User: The target is a four helix bundle protein from Bacillaceae.
Target sequence: MSVKEQYDRGMQEVRAFLKTETTWQDLTIEEFSEYSSLFKSLLLLSELVMREGVYPEEYLKEKLQLIYRSIKRLLF
Starting antibody Fv, numbered sequentially along each chain: VH: QVQLVQSGAEVKKPGSSVKVSCKSSGGIFRNLIISWVRQAPGQGLDWMGGIYPGLNVTAYAQKFQGRVTISADIFSNTAYMELNSLTSEDTAVYFCARLVRDGNNRYFDVWGQGTTVTVSS VL: QSALTQPPAVSGTPGQRVTISCSGSDSNIGRYGVNWYQQFPGTAPKLLIYSNNKRPSVVPDRFSGSKSGTSASLAISGLQSEDEAEYYCAARESSEIGQVFGGGTQLTVL

Predicted complex (target, then binder):
């Protein structure tokens, strides 16, 4: 699977996670670990897709903000 | 067992900045989530923001956005809070605290001893 | 103004049961757990109750918490003179990142 495909799939997970922000849902230790790992790998994938020139820089900056919003909600 | 020890009291003039440190021990620093909470004299508690050093991710309360900078140094196990453009309304005790998760809840189980910052002419 | 509303003061006599209320909204208490902190003068807050009704092992079982809808309550049974302190409720806020605190309740033991 290409770096672009991995990135796009990961961004779908970020959007899904943000959509559930209004729901009452307890995260298990396993779920917290899985989301933490996903968002961490997406920060790395963001750099890789930038180096490959797959997306415009402004697009990647916008999506990076979504990744950080997910991380902030997971943490704080 | 995590402990948080803060830097000493500070006296500042209006318009200046203050940087408070919060050194942790007894845990893995990059895994801690550290928040800053202040308390003006005779007033309640006010969440300012926090940091997760493992990803260098910060968050700030809207009230303090643009005036506060929170950072961490993983080599010294120390978090920092810097507040700029001080006024007398910033006179307060500033606490660091460890944020802990329980489901969708977040709470502070370990607190630093507090740092008194006095802003006067 | 605090996002969570607490009475500014409550009082009781030794042995009595007292309660401290905390009123919030759908964006905080209605959605997330409620935490309670105890603070003695000149000291840092100390965790007393977390996630509505959970108690750290070092906290006596005469402290208890509950939540219903957008309101929460801290109960102290067998009131003792050393319980005289300021008590704060807190919760996550969904409308902006972070946590909100109540204005605090001074408990006086008569």
């Amino acid at each position: 699977m290409s770096v672009k495909e991995q990135y796009d799939r990961g961004m779908q997970e970020v959007r899904a996670f943000l959509k559930t922000e209004t729901t009452w849902q307890d995260l298990t230790i396993e779920e917290f670990s899985e989301y933490s790992s996903l968002f961490k790998s997406l920060l790395l994938l963001s750099e890789l897709v930038m180096r490959e020139g797959v997306y415009p820089e402004e697009y990647l900056k916008e999506k990076l903000q979504l990744i950080y919003r997910s991380i902030k909600r997971l943490l704080f | 067992q995590v402990q948080l020890v803060q830097s000493g009291a500070e006296v500042k003039k209006p318009g200046s900045s203050v940087k408070v440190s919060c050194k942790s021990s007894g845990g893995i620093f990059r895994n801690l989530i550290i928040s800053w909470v202040r308390q003006a004299p005779g007033q309640g508690l006010d969440w300012m923001g926090g940091i997760y050093p493992g990803l260098n991710v910060t968050a700030y309360a809207q009230k303090f956005q643009g005036r506060v900078t929170i950072s961490a140094d993983i080599f010294s196990n120390t978090a920092y809070m810097e507040l700029n453009s001080l006024t007398s309304e910033d006179t307060a005790v500033y606490f660091c605290a460890r944020l802990v998760r329980d489901g969708n809840n977040r709470y502070f189980d370990v607190w630093g001893q507090g740092t008194t910052v006095t802003v006067s002419s | 103004q605090s996002a969570l509303t607490q009475p500014p003061a409550v009082s009781g006599t030794p042995g009595q049961r007292v309660t401290i209320s905390c009123s919030g909204s759908d964006s905080n208490i209605g959605r997330y757990g409620v935490n309670w902190y105890q603070q003695f003068p000149g000291t840092a807050p100390k965790l007393l109750i977390y996630s509505n009704n959970k108690r750290p092992s070092v906290v006596p079982d005469r402290f208890s918490g509950s939540k219903s809808g957008t309101s929460a309550s801290l109960a102290i049974s067998g009131l003792q003179s050393e319980d005289e302190a300021e008590y704060y409720c807190a919760a996550r806020e969904s409308s902006e990142i972070g946590q909100v605190f109540g204005g605090g309740t001074q408990l006086t033991v008569l």

Reply: All structures and binding outcomes here are predictions from modeled interfaces, not measurements.

User: What does heavy Ser35Thr do?

Reply: It is predicted to be neutral. Serine and threonine at this CDR-H1 position both just graze target Phe76, so the extra methyl group seems to add little. Light Arg31 gains a hydrogen bond to the backbone of target Thr22, but the starting design remains the incumbent.

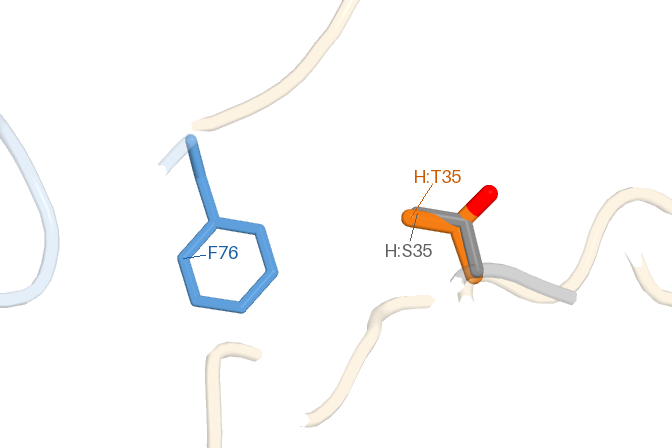
Heavy Ser35Thr beside target Phe76, with the old side chain gray, the new one orange and target residues blue. In every panel, a dashed line is a polar contact in that particular model; only those that persist from model to model count as bonds in the text.

User: And heavy Asn31Leu, also in CDR-H1?

Reply: This mutant is a better predicted binder and becomes the incumbent. The asparagine has no lasting contact with the target, whereas leucine brushes target Ala16, and the antibody settles into a different position. Heavy Arg30 gains a salt bridge with target Glu13, heavy Leu55 meets that same glutamate, and heavy Tyr52 rests against target Phe17.

In exchange, heavy Leu55 leaves target Lys40, heavy Val57 leaves target Ile71, and heavy Arg101 loses its hydrogen bond to the backbone of target Leu27. The benefit probably comes from the whole rearrangement more than from the leucine's light touch.

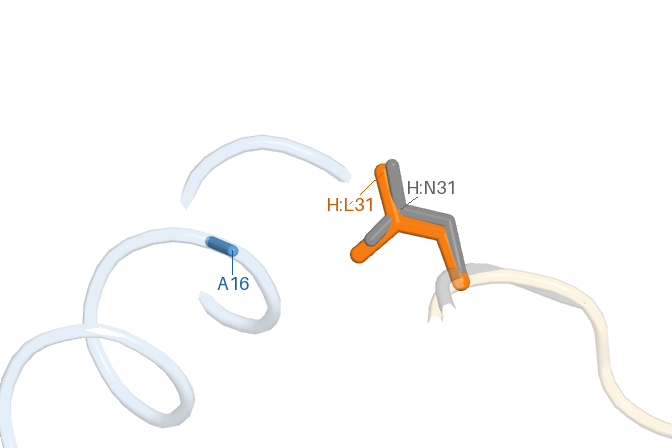
Heavy Asn31Leu near target Ala16, with the old binder laid onto the new pose.

User: What about heavy Asn104Gly in CDR-H3?

Reply: The mutation is predicted to be beneficial, and it is carried forward. Asparagine lies against target Thr28, while glycine only skims target Thr28 and Glu31. Less contact does not explain a gain by itself. Glycine may relieve crowding or allow a backbone shape that suits the loop.

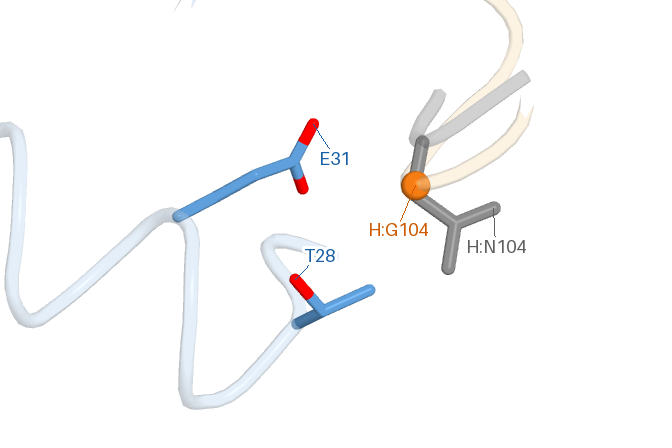
Heavy Asn104Gly with target Thr28 and Glu31.

User: How does its neighbor, heavy Gly103Arg, fare?

Reply: It gives a better predicted binder, which takes over as the incumbent. Glycine makes only faint contact with target Glu31. Arginine reaches a target loop, lying along Asp26 and Thr28 and forming both a salt bridge with Asp26 and a hydrogen bond to its backbone. A long, positively charged side chain appears well matched to this acidic patch.

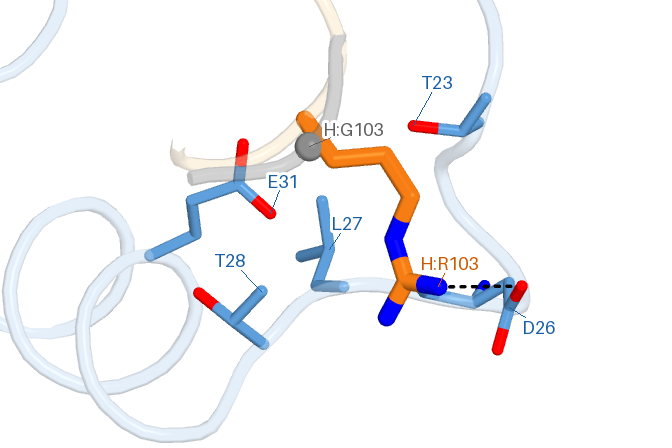
Heavy Gly103Arg with target Thr23, Asp26, Leu27, Thr28 and Glu31.

User: What happens with heavy Val57Ile in CDR-H2?

Reply: Predicted binding is essentially unchanged, so the incumbent keeps valine. Valine already sits against target Lys72 and Leu75, and isoleucine adds target Tyr68 and Ile71. Heavy Arg101 also picks up target Phe17. Either branched hydrophobic residue seems to suit this helix face, and the wider contact brings no clear advantage.

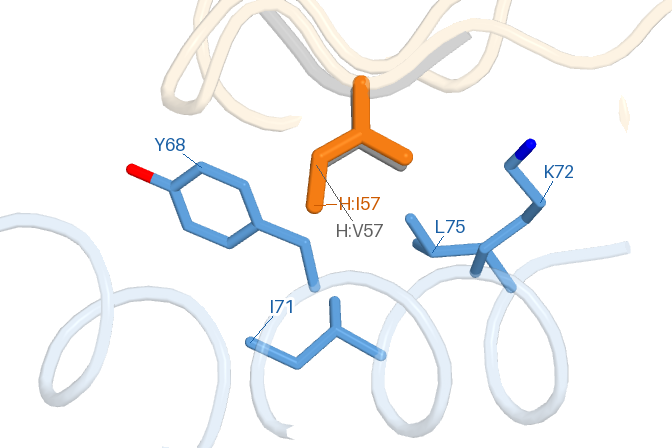
Heavy Val57Ile with target Tyr68, Ile71, Lys72 and Leu75.

User: And light Glu93Ser in CDR-L3?

Reply: The mutant is a much poorer predicted binder and is dropped. Neither residue keeps up any contact with the target, so direct contacts do not explain the result. Elsewhere, light Gln99 loses its hydrogen bond to the backbone of target Phe76, and heavy Arg103 comes away from target Thr28. The glutamate may help hold the binding loops in shape.

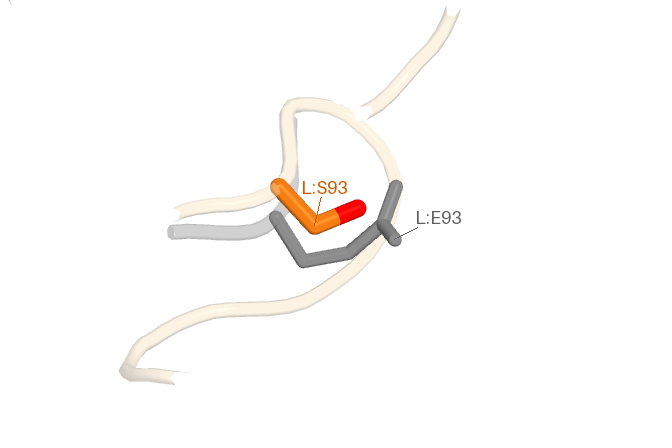
Light Glu93Ser, with no target residue close enough to be drawn.

User: What does heavy Asp102Thr do in CDR-H3?

Reply: It is predicted to be deleterious, and aspartate stays. The aspartate has no persistent target contact, while threonine grazes target Glu31. The backbone of heavy Gly104 gains a hydrogen bond to that glutamate, and heavy Arg101 meets target Phe17. However, heavy Arg106 stops resting against target Leu75, and light Gln99 loses its backbone hydrogen bond with target Phe76. Those contacts at the end of the target chain may be worth more than the new ones.

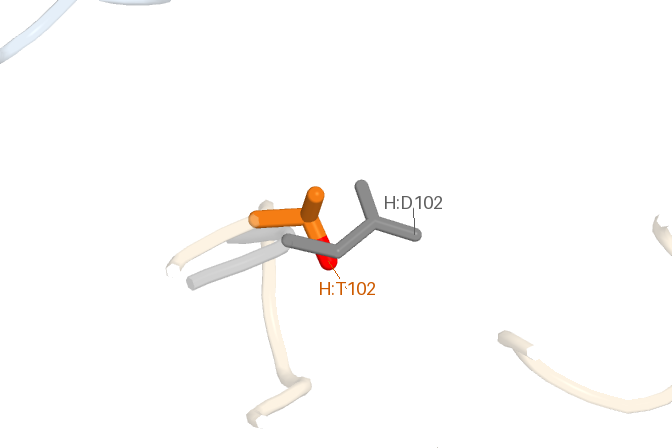
Heavy Asp102Thr, with no target residue near enough to appear.

User: How about heavy Ile51Tyr in CDR-H2?

Reply: This is a far poorer predicted binder, so the incumbent stands. Both residues only brush target Phe76, but the antibody moves on the target. Heavy Arg106 gains contact with target Phe76, while heavy Arg30, Leu31 and Tyr52 lose target Glu13, Ala16 and Phe17, respectively. The larger ring probably disturbs the seating of the loops against that helix.

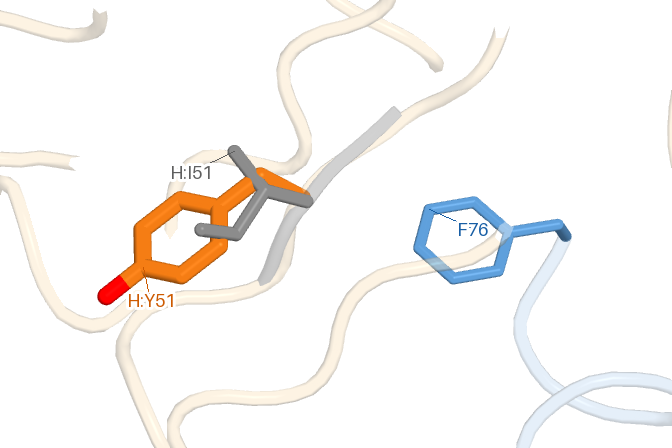
Heavy Ile51Tyr near target Phe76, with the old binder laid onto the new pose.

User: What about light Gly98Lys in CDR-L3?

Reply: The change is predicted to be neutral and is not adopted. Glycine skims target Phe76, and lysine finds no stable partner on the target, although heavy Arg103 gains contact with target Thr23. There seems to be room for a long side chain here, but little for it to do.

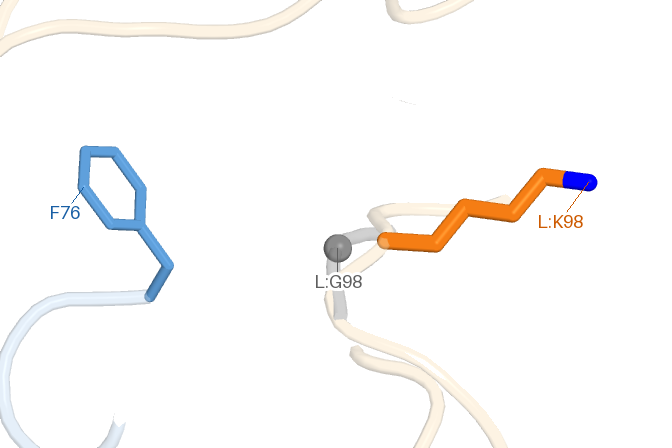
Light Gly98Lys near target Phe76.

User: And heavy Tyr52Ile in CDR-H2?

Reply: It is predicted to be strongly deleterious, and tyrosine is retained. The tyrosine lies against both target Phe17 and Leu75, linking two helices. With isoleucine, no reliable bound arrangement emerges, so its contacts cannot be described. A shorter, branched side chain plausibly cannot span the surface that the flat ring covers.

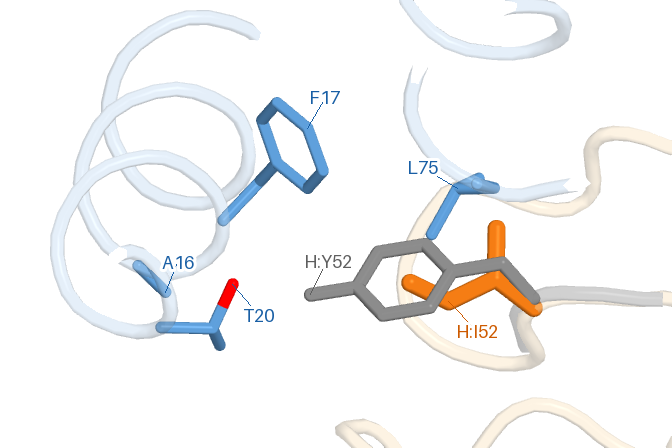
Heavy Tyr52Ile with target Ala16, Phe17, Thr20 and Leu75, the mutant laid onto the earlier design's pose.

User: What does light Arg31Lys do in CDR-L1?

Reply: The mutant is about level with the incumbent in predicted binding, so arginine stays. Arginine only just reaches target Glu30, whereas lysine forms a salt bridge with it. The charges match in both cases, and the closer pairing may add little if water competes for both groups.

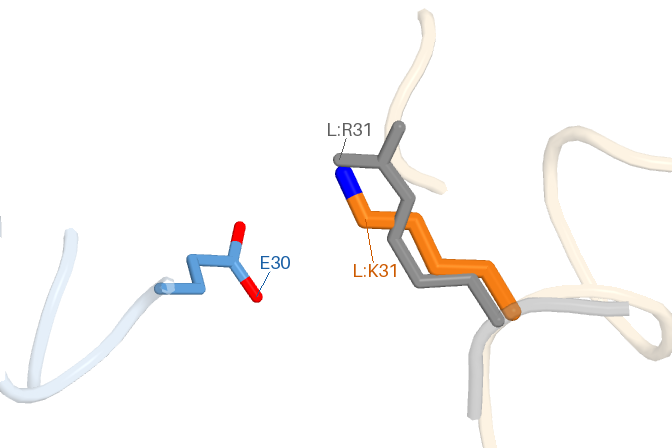
Light Arg31Lys with target Glu30.

User: How does heavy Leu31Lys fare?

Reply: It makes a much poorer predicted binder and is set aside. In the incumbent, leucine sits firmly against target Ala16, but lysine holds no consistent target contact. Heavy Arg103 also loses target Thr28. Since leucine outperforms both the original asparagine and lysine, this spot appears to prefer a nonpolar side chain against the alanine's methyl group.

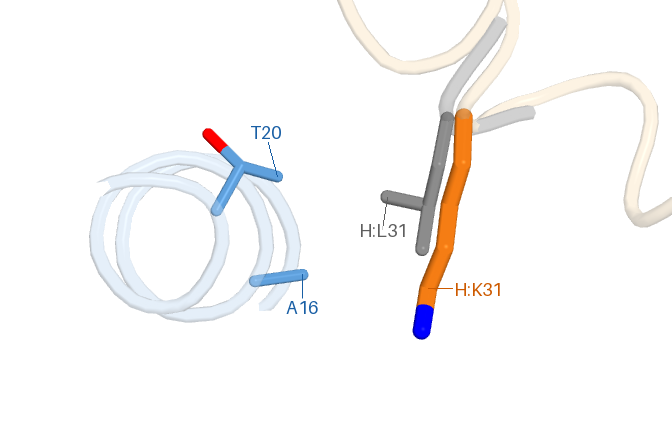
Heavy Leu31Lys with target Ala16 and Thr20.

User: What about heavy Gly50Asn in CDR-H2?

Reply: The mutation is predicted to be highly deleterious, so glycine remains. Glycine scarcely meets target Phe76, while asparagine presses against it, as heavy Tyr52, Val57 and Arg106 now do too. Meanwhile, heavy Leu31 loses target Ala16, heavy Val57 loses target Leu75, and heavy Ala59 loses target Lys72. A polar side chain may intrude on the space for the phenylalanine ring and unsettle the surrounding fit.

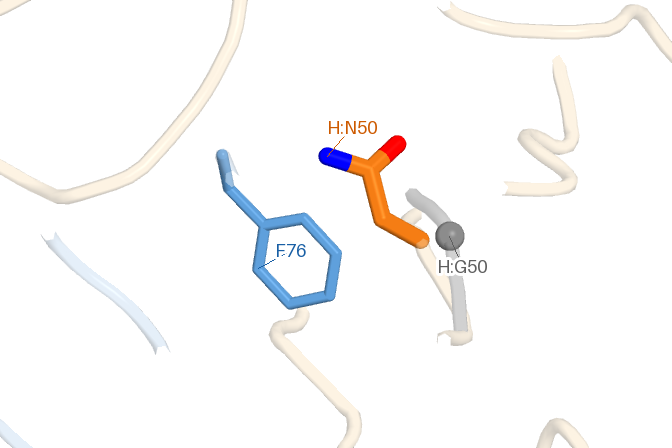
Heavy Gly50Asn beside target Phe76.

User: And heavy Ile33Phe in CDR-H1?

Reply: This mutant is a far poorer predicted binder, and the incumbent is kept. Both side chains lie against target Leu75 and Phe76, so the differences are elsewhere. Heavy Leu55 gains target Ala16, and heavy Arg101 gains target Phe17 and a hydrogen bond to the backbone of target Leu75. But heavy Arg30 loses its salt bridge with target Glu13, and heavy Leu31 and Tyr52 part from target Ala16 and Phe17. The bulkier ring probably displaces its neighbors.

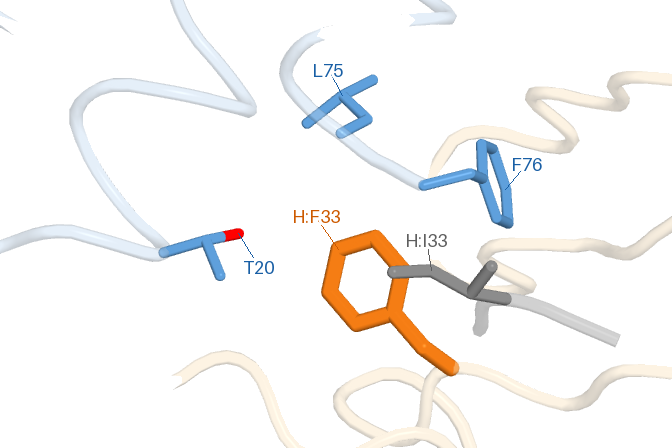
Heavy Ile33Phe with target Thr20, Leu75 and Phe76.

User: What happens with heavy Gly54Tyr in CDR-H2?

Reply: It is predicted to be strongly deleterious and is not carried forward. Glycine grazes target Glu13, whereas tyrosine rests on target Thr20. Heavy Tyr52 trades target Phe17 for Thr20, and heavy Leu55 gains target Ala16 and Phe17. Heavy Arg30 loses its salt bridge with target Glu13, and heavy Leu31 loses target Ala16. The ring seems to realign the loop along the helix, or the turn may need glycine's flexibility.

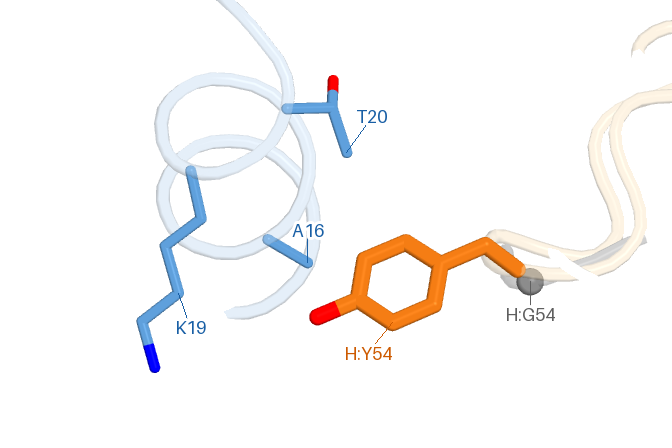
Heavy Gly54Tyr with target Ala16, Lys19 and Thr20, the old binder laid onto the new pose.

User: Which design is best overall?

Reply: The one combining heavy Asn31Leu, Asn104Gly and Gly103Arg. It is a much better predicted binder than the start, and its interface is modeled with confidence.
Final sequence: VH: QVQLVQSGAEVKKPGSSVKVSCKSSGGIFRLLIISWVRQAPGQGLDWMGGIYPGLNVTAYAQKFQGRVTISADIFSNTAYMELNSLTSEDTAVYFCARLVRDRGNRYFDVWGQGTTVTVSS VL: QSALTQPPAVSGTPGQRVTISCSGSDSNIGRYGVNWYQQFPGTAPKLLIYSNNKRPSVVPDRFSGSKSGTSASLAISGLQSEDEAEYYCAARESSEIGQVFGGGTQLTVL

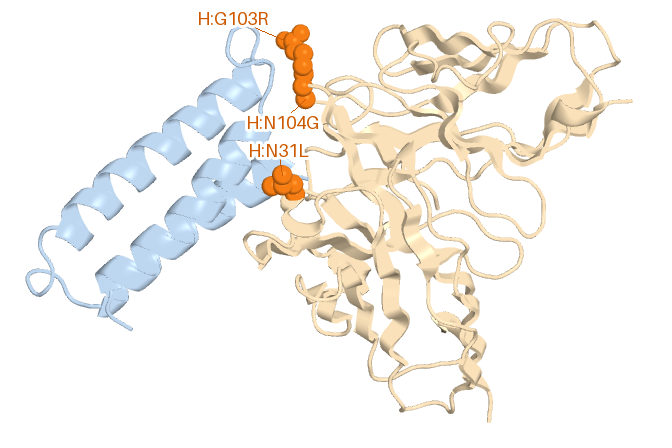
The whole final complex, with the target pale blue, the binder pale orange and side chains that differ from the start as orange spheres.

User: What does this target want from a binder?

Reply: The predictions favor a snug, largely hydrophobic pocket around target Leu75 and Phe76, built from heavy Ile33, Trp47, Val57, Ala59 and Leu99 and light Ile97. Heavy Arg106 and light Arg92 and Gln99 add hydrogen bonds to the target backbone between Arg73 and Phe76. Heavy position 57 accepts valine or isoleucine.

On the neighboring target helix, they favor a positive charge at heavy 30 for Glu13, leucine at heavy 31 for Ala16, and an aromatic ring at heavy 52 joining Phe17 to Leu75. Heavy Leu55 covers target Glu13, Val14 and Ile71. Farther along, arginine at heavy 103 suits target Asp26, with glycine beside it at heavy 104, while heavy Arg101 and light Tyr32 hydrogen bond to target Thr20 and Glu30, respectively.

The predictions argue against added bulk at heavy 33, 50, 51 and 54, lysine at heavy 31, and isoleucine at heavy 52. They also favor keeping light Glu93 and heavy Asp102, although neither holds the target directly. Above all, they favor keeping both helices engaged, since new contacts repeatedly fail to make up for losing the hold on target Glu13, Ala16 and Phe17.